Q: The target is the CRISPR-associated endonuclease Cas2 from Achromobacter: MAHYFIAYDLTNASQERYQELEDLIESLGTSVHLQYSVFYLRSNMELKALRDTIGTKINKNEKLMVIDAKNCIGKGHGNDWDTLLAVWKRP

The starting binder is a nanobody: QVQLQESGGGLVQAGGSLRLSCVASGRTSSLKSMVWFRQAPGKERKFVAAIYKGRTFYAESVKGRFTISRDNAKNTVHLQMNSLKPEDTAVYYCHSTDHELGVDYWGKGTQVTVSS

Folding the sequences together gives this model.
Amino acid sequence: MAHYFIAYDLTNASQERYQELEDLIESLGTSVHLQYSVFYLRSNMELKALRDTIGTKINKNEKLMVIDAKNCIGKGHGNDWDTLLAVWKRP
Amino acid sequence: QVQLQESGGGLVQAGGSLRLSCVASGRTSSLKSMVWFRQAPGKERKFVAAIYKGRTFYAESVKGRFTISRDNAKNTVHLQMNSLKPEDTAVYYCHSTDHELGVDYWGKGTQVTVSS
């Protein structure tokens, strides 16, 4: 199982587009919505497959980044960080 | 605790159709998403389609040809595959996440072979 961070920038997107993208990310594994446009995702999908899948909802002038992370440290997320750590430490 | 079993694969000529099923059994009440992946020999597993919170998602290569649907009463997800092409040849896997336990489940896969 790998630990991913997913960051994106949508341009002039509706609330429905944001919700659709969030639901897609959530469908791919156990996730935590950390910041407005940043998710943690635990999955055994490969990095390229994850980028390509989420990328189907990213338009030409928008941005997507998928990071395969070895470790992470955060500040200011409160209980969401505790949830991330609990998921991260699973076998 | 959860087992996923795919069925409905087989050999079909290009242009033909197949209907795959994935049946979940065991402690299924916390399963929220159902996702189809496929893997051709020597290649990475690739996303095909997902159903989650009443939304459906499709890989660009299958849009308009494949339809995912869910029968919650039978804990079953279907993948209707129409206008099949040789490049659709792969083992098809279903996948789900238990959001309460935070674990992923995979089926054993079903082979789909599309001859030209």

Where do they meet, numbering each chain sequentially rather than by an antibody scheme?

A: The nanobody's CDR2 loop faces an acidic target helix bearing E16, E20, D23 and E26, while CDR1 meets target S27. CDR3 reaches target M1, G29 and R90, and the framework covers target N44, M45 and T53. All structures and outcomes here are computed predictions, not measurements.

Q: In CDR1, binder S33 rests against target S27 and hydrogen-bonds to its backbone. Is S33K likely to gain or lose affinity?

A: Likely to lose a great deal. No reliable pose emerges. A long, charged lysine probably cannot fit where serine makes its short hydrogen bond.

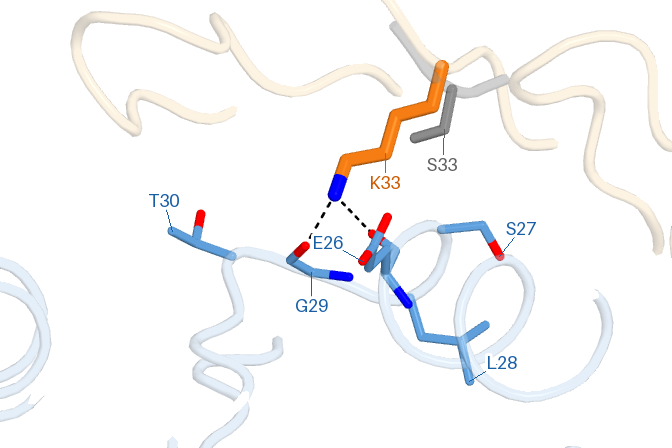
S33K beside target E26 through T30, with the old side chain gray, the new one orange and target residues blue. These views use one predicted model apiece and draw its polar contacts as dashes; only those that persist from model to model count as bonds in the text.

Q: Binder V35 grazes target S27, and binder K53 forms salt bridges with target D23 and E26. Does V35Y/K53L improve binding, or is it a liability?

A: It's a severe predicted liability, leaving the binding mode uncertain. Leucine cannot form salt bridges and tyrosine may crowd the helix, so either mutation could be responsible.

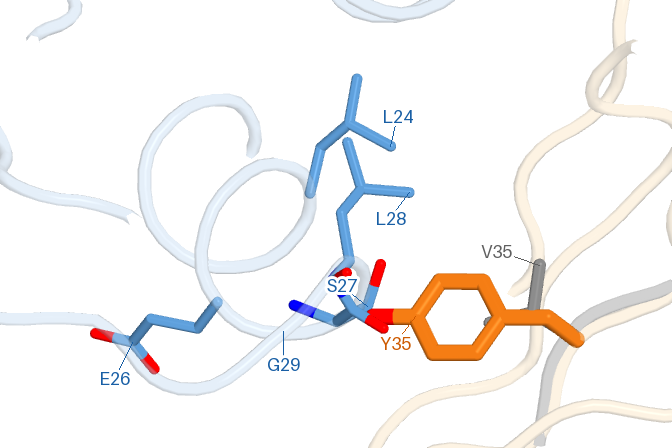
V35Y, with the variant laid onto the earlier pose, near target L24, S27 and L28.

Q: Binder R55 in CDR2 pairs with the charges of target E16 and D23 and lies against E20 and D23. Is R55Y a gain or a loss?

A: A large predicted loss. The nanobody cannot be placed with confidence, plausibly because a neutral ring cannot replace arginine among these carboxylates.

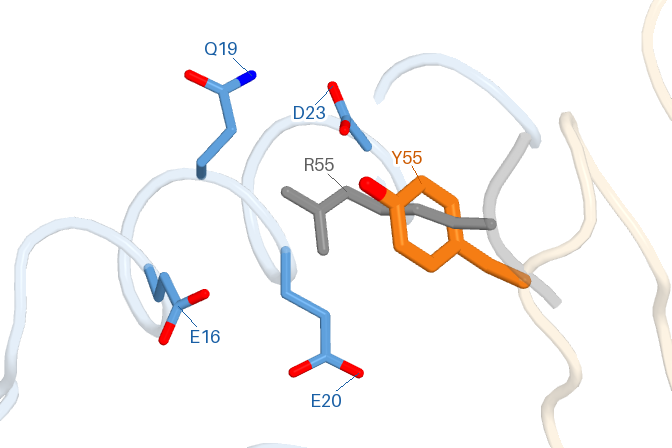
R55Y with target E16, Q19, E20 and D23.

Q: Binder S30 in CDR1 has no consistent contact with the target. Assess whether S30G is likely to gain or lose affinity.

A: Likely to gain, and this variant becomes the working design. Glycine makes no lasting contact either, so contacts don't explain the gain. It may let the loop bend more easily.

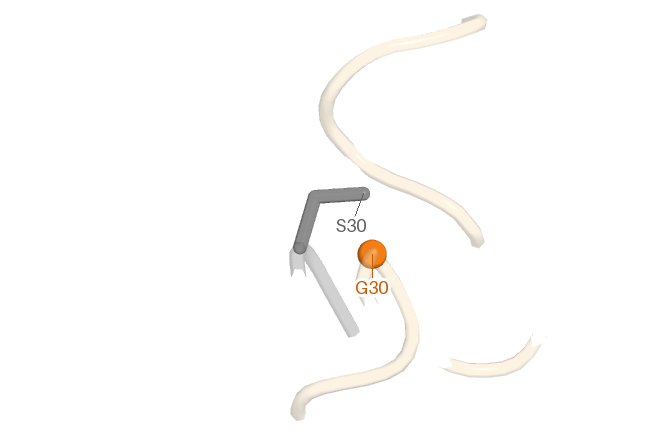
S30G, with no target residue close enough to be drawn.

Q: In CDR3, binder H99 hydrogen-bonds to the backbone of target E26. Does H99S help or hurt binding?

A: It's predicted to hurt. Serine only brushes target R90, and binder D104 leaves target M1, although binder K32 gains hydrogen bonds to the backbone of target E26 and G29. Serine seems too short to fill histidine's role.

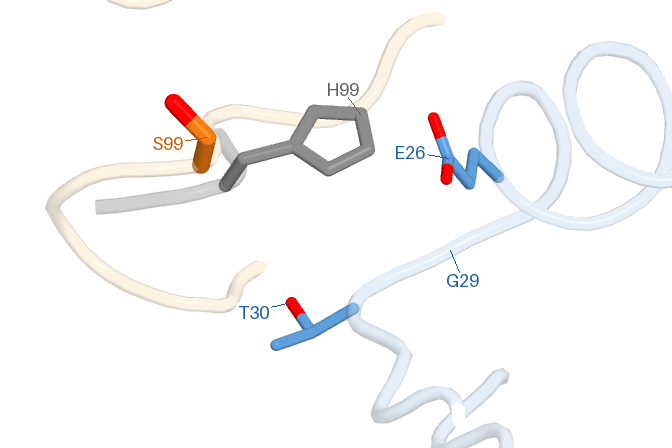
H99S with target E26, G29 and T30.

Q: Binder S33 bonds to target S27, and the backbone of binder G102 in CDR3 bonds to target R42. Is S33Y/G102W a gain or a loss?

A: A heavy loss by prediction, with no dependable pose. Both mutations put large rings in place of tiny residues, which suggests crowding at one site or both.

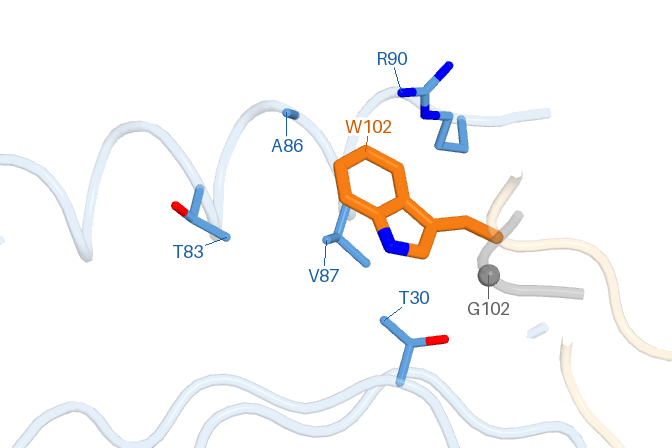
G102W with target T30, V87 and R90.

Q: Binder Y52 in CDR2 lies against target D23, E26 and S27 and hydrogen-bonds to E26, whose backbone also bonds to binder H99. Is Y52F/H99Y likely to gain or lose affinity?

A: Likely to gain, so both mutations join S30G in the working design. Binder F52 keeps the packing without the hydrogen bond. Binder Y99 retains the bond to target E26 and also covers G29 and T30. That extra packing may help, but this variant cannot divide the credit.

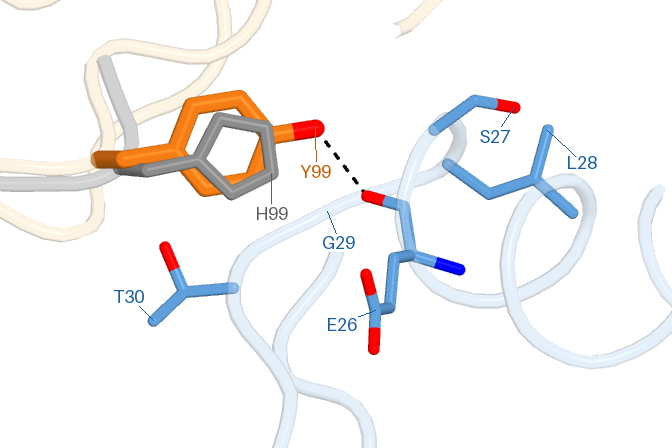
H99Y with target E26 through T30.

Q: Binder R55 makes salt bridges with target E16 and D23. Binder D104 in CDR3 now touches target M1 and N44 and hydrogen-bonds with S43 and N44. Does R55K/D104K improve binding, or is it a liability?

A: It's a major predicted liability, and the pose becomes uncertain. Lysine keeps the charge at 55 but lacks arginine's broad hydrogen-bonding group, while at 104 it reverses the charge. Either could matter.

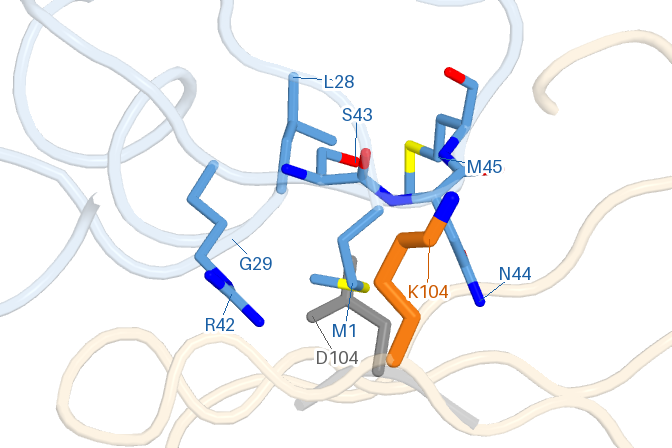
D104K, with the variant laid onto the earlier pose, near target M1, R42, S43 and N44.

Q: S33A removes the hydroxyl from the binder serine that bonds to the backbone of target S27. Gain or loss?

A: A large computed loss. Alanine still touches target S27, but without the hydrogen bond. Binder H95 loses its bond to target N44 and its packing against M45, and binder Y99 loses its bond to target E26. New hydrogen bonds from binder K32 and D104 don't compensate. The hydroxyl may help align the wider interface.

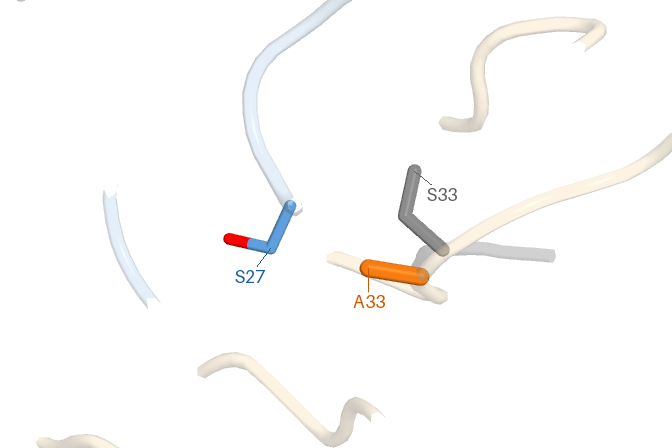
S33A beside target S27.

Q: With binder S33 bonded to target S27, and binder D104 to target S43 and N44, assess whether S33D/D104E is likely to gain or lose affinity.

A: Likely to lose heavily, with no convincing placement. Aspartate normally cannot donate a hydrogen bond as serine's hydroxyl does, and glutamate may overreach at 104. Their effects can't be separated here.

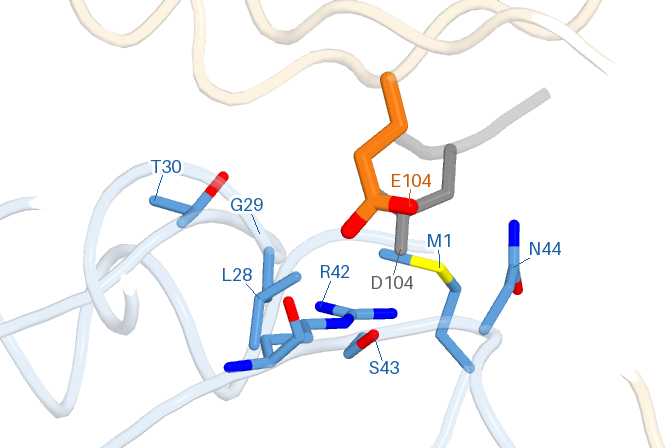
D104E with target M1, R42, S43 and N44.

Q: Binder F52 sits against target D23, E26 and S27. Does restoring tyrosine with F52Y help or hurt binding?

A: It's predicted to hurt badly. The hydrogen bond to target E26 returns, but binder H95 loses target N44 and M45, and binder G102 loses target R42. This isolates phenylalanine's value when the binder carries Y99. Accommodating the hydroxyl may shift the nanobody at the expense of other contacts.

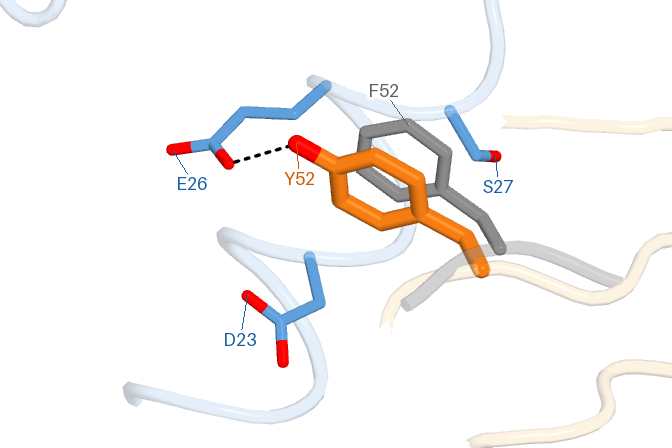
F52Y with target D23, E26 and S27.

Q: D104I replaces the binder aspartate that contacts target M1, S43 and N44. Is it a gain or a loss?

A: A steep predicted loss, with no trustworthy pose. Isoleucine's branched, nonpolar side chain offers no hydrogen bonds and probably suits this polar spot poorly.

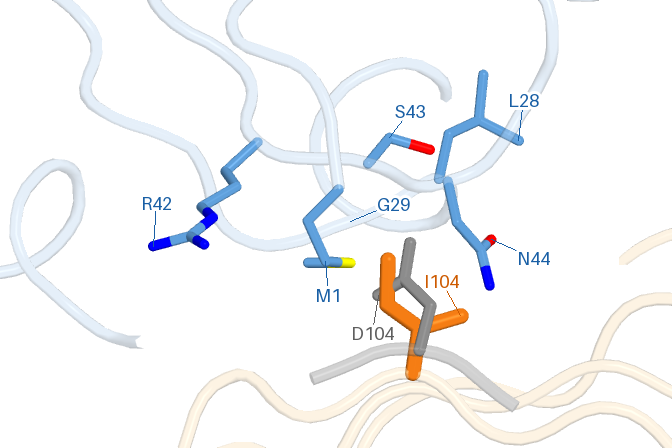
D104I with target M1, R42, S43 and N44.

Q: S33F puts a ring where the binder's serine bonds to target S27. Is affinity likely to rise or fall?

A: Likely to fall sharply. The complex has no well-defined arrangement. Phenylalanine lacks the hydroxyl and presumably adds too much bulk against the helix.

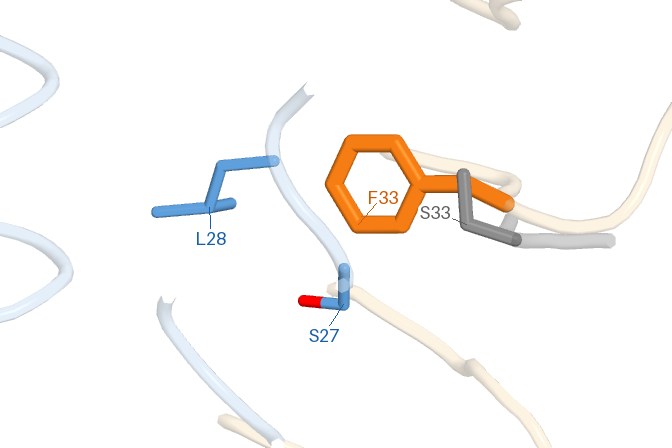
S33F with target S27 and L28.

Q: Binder D104 uses both its side chain and its backbone to bond with the target around S43 and N44. Does D104P improve binding, or is it a liability?

A: It's a serious predicted liability. Proline touches only target M1. Binder H95 loses target N44 and M45, and binder Y99 its bond to target E26, though binder K32 gains bonds to target E26 and G29. With neither a carboxylate nor a backbone NH, proline probably cannot sustain the network.

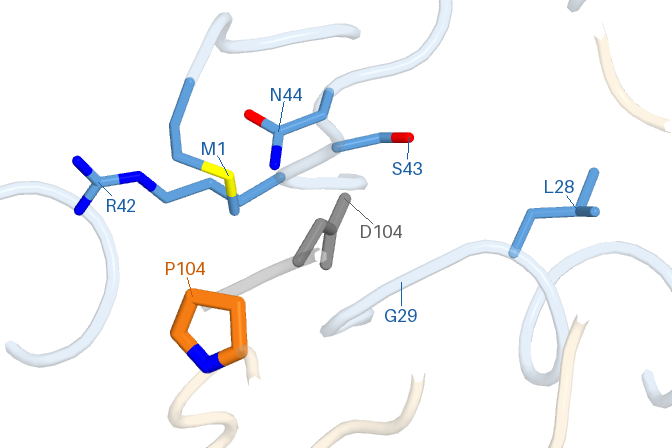
D104P with target M1, R42, S43 and N44.

Q: Binder Y99 bonds to the backbone of target E26 and covers G29 and T30. Is Y99T a gain or a loss?

A: A large modelled loss. Threonine only skims target T30 and R90. Binder F57 also leaves target K57, and binder H95 leaves target N44 and M45. Like serine earlier, threonine appears to lack the reach.

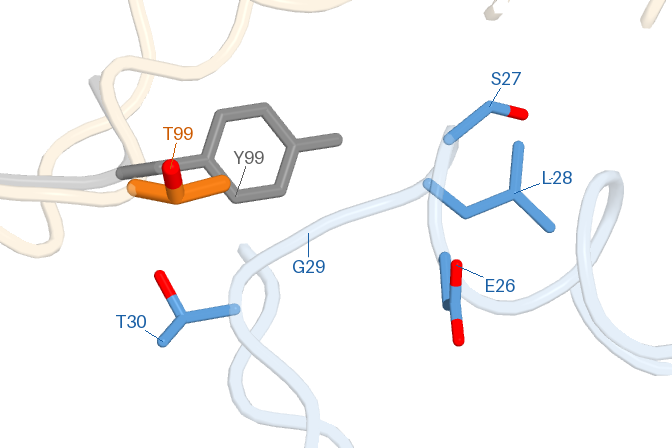
Y99T with target E26 through T30.

Q: Binder V35 in CDR1 now sits against target M45. Assess whether V35M is likely to gain or lose affinity.

A: Likely to lose substantially. Methionine meets target L28 instead. Binder H95 loses target N44 and M45, and binder T97 loses target G29, despite new hydrogen bonds from binder K32 and D104. The longer side chain may push the surfaces out of register.

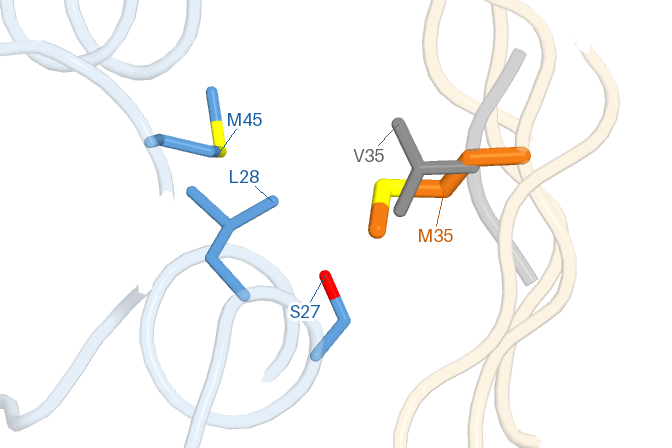
V35M with target S27, L28 and M45.

Q: Binder E100 in CDR3 makes only glancing contact with target R90. Does E100K help or hurt binding?

A: It's expected to hurt greatly, and no reliable pose remains. So light a contact hardly explains that, though lysine might be repelled by target R90.

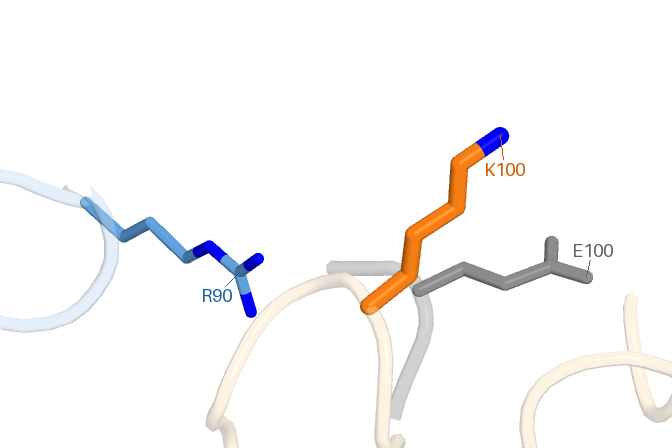
E100K, with the variant laid onto the earlier pose, near target R90.

Q: Binder G102 hydrogen-bonds through its backbone to target R42. Is G102A a gain or a loss?

A: A predicted gain, and it enters the working design. Alanine keeps that bond and adds packing against target T30. Its methyl group seems to fill a small space without disturbing the backbone.

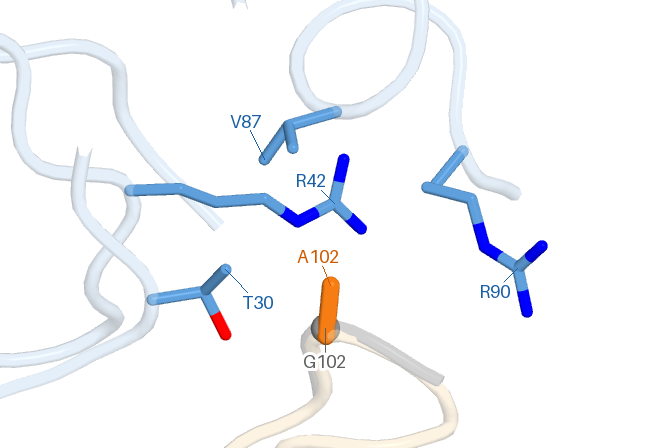
G102A with target T30, R42, V87 and R90.

Q: Binder F52 covers target D23, E26 and S27, and binder R55 now forms salt bridges with target E16, E20 and D23. Is F52L/R55L likely to gain or lose affinity?

A: Likely to lose a great deal, with the placement left in doubt. Removing arginine's charge is a plausible cause, as with R55Y, but losing the ring at 52 may contribute.

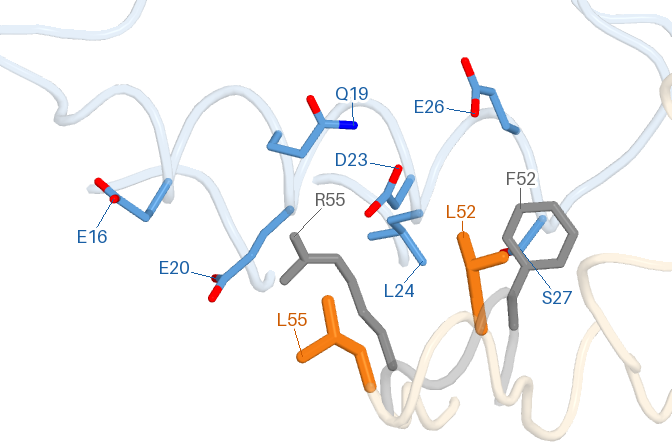
F52L/R55L with target E16, E20, D23, E26 and S27.

Q: Which design comes out best overall?

A: The one carrying S30G/Y52F/H99Y/G102A, which has a confidently modelled interface and is predicted to bind far better than the start: QVQLQESGGGLVQAGGSLRLSCVASGRTSGLKSMVWFRQAPGKERKFVAAIFKGRTFYAESVKGRFTISRDNAKNTVHLQMNSLKPEDTAVYYCHSTDYELAVDYWGKGTQVTVSS

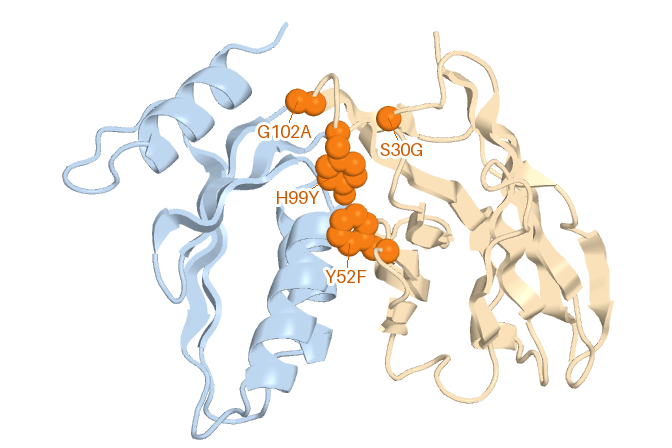
The whole final complex, with the target pale blue, the binder pale orange and side chains that differ from the start as orange spheres.

Q: What does this target want from a binder?

A: Along the acidic helix, the predictions favor positive charge at binder positions 53 and 55, particularly arginine at 55, with aromatic packing from binder F52 and F57. Phenylalanine beats tyrosine at 52, at least alongside Y99. At binder 33 they favor serine, small and able to hydrogen-bond to the backbone of target S27.

In CDR3 they favor tyrosine at 99 to reach target E26 and T30, alanine at 102 beside target T30 and R42, and aspartate at 104 for target S43 and N44. Binder V35, F37, H95 and W106 surround target M45, though only V35 is varied here. Glycine is favored at binder 30 without a contact to explain it.

The predictions argue against extra bulk at binder 33 or 35, short side chains at 99, lysine at 100, and giving up S33, R55 or D104. They also favor keeping the whole interface seated over adding a hydrogen bond, since several variants gain one, lose contacts elsewhere and fare worse.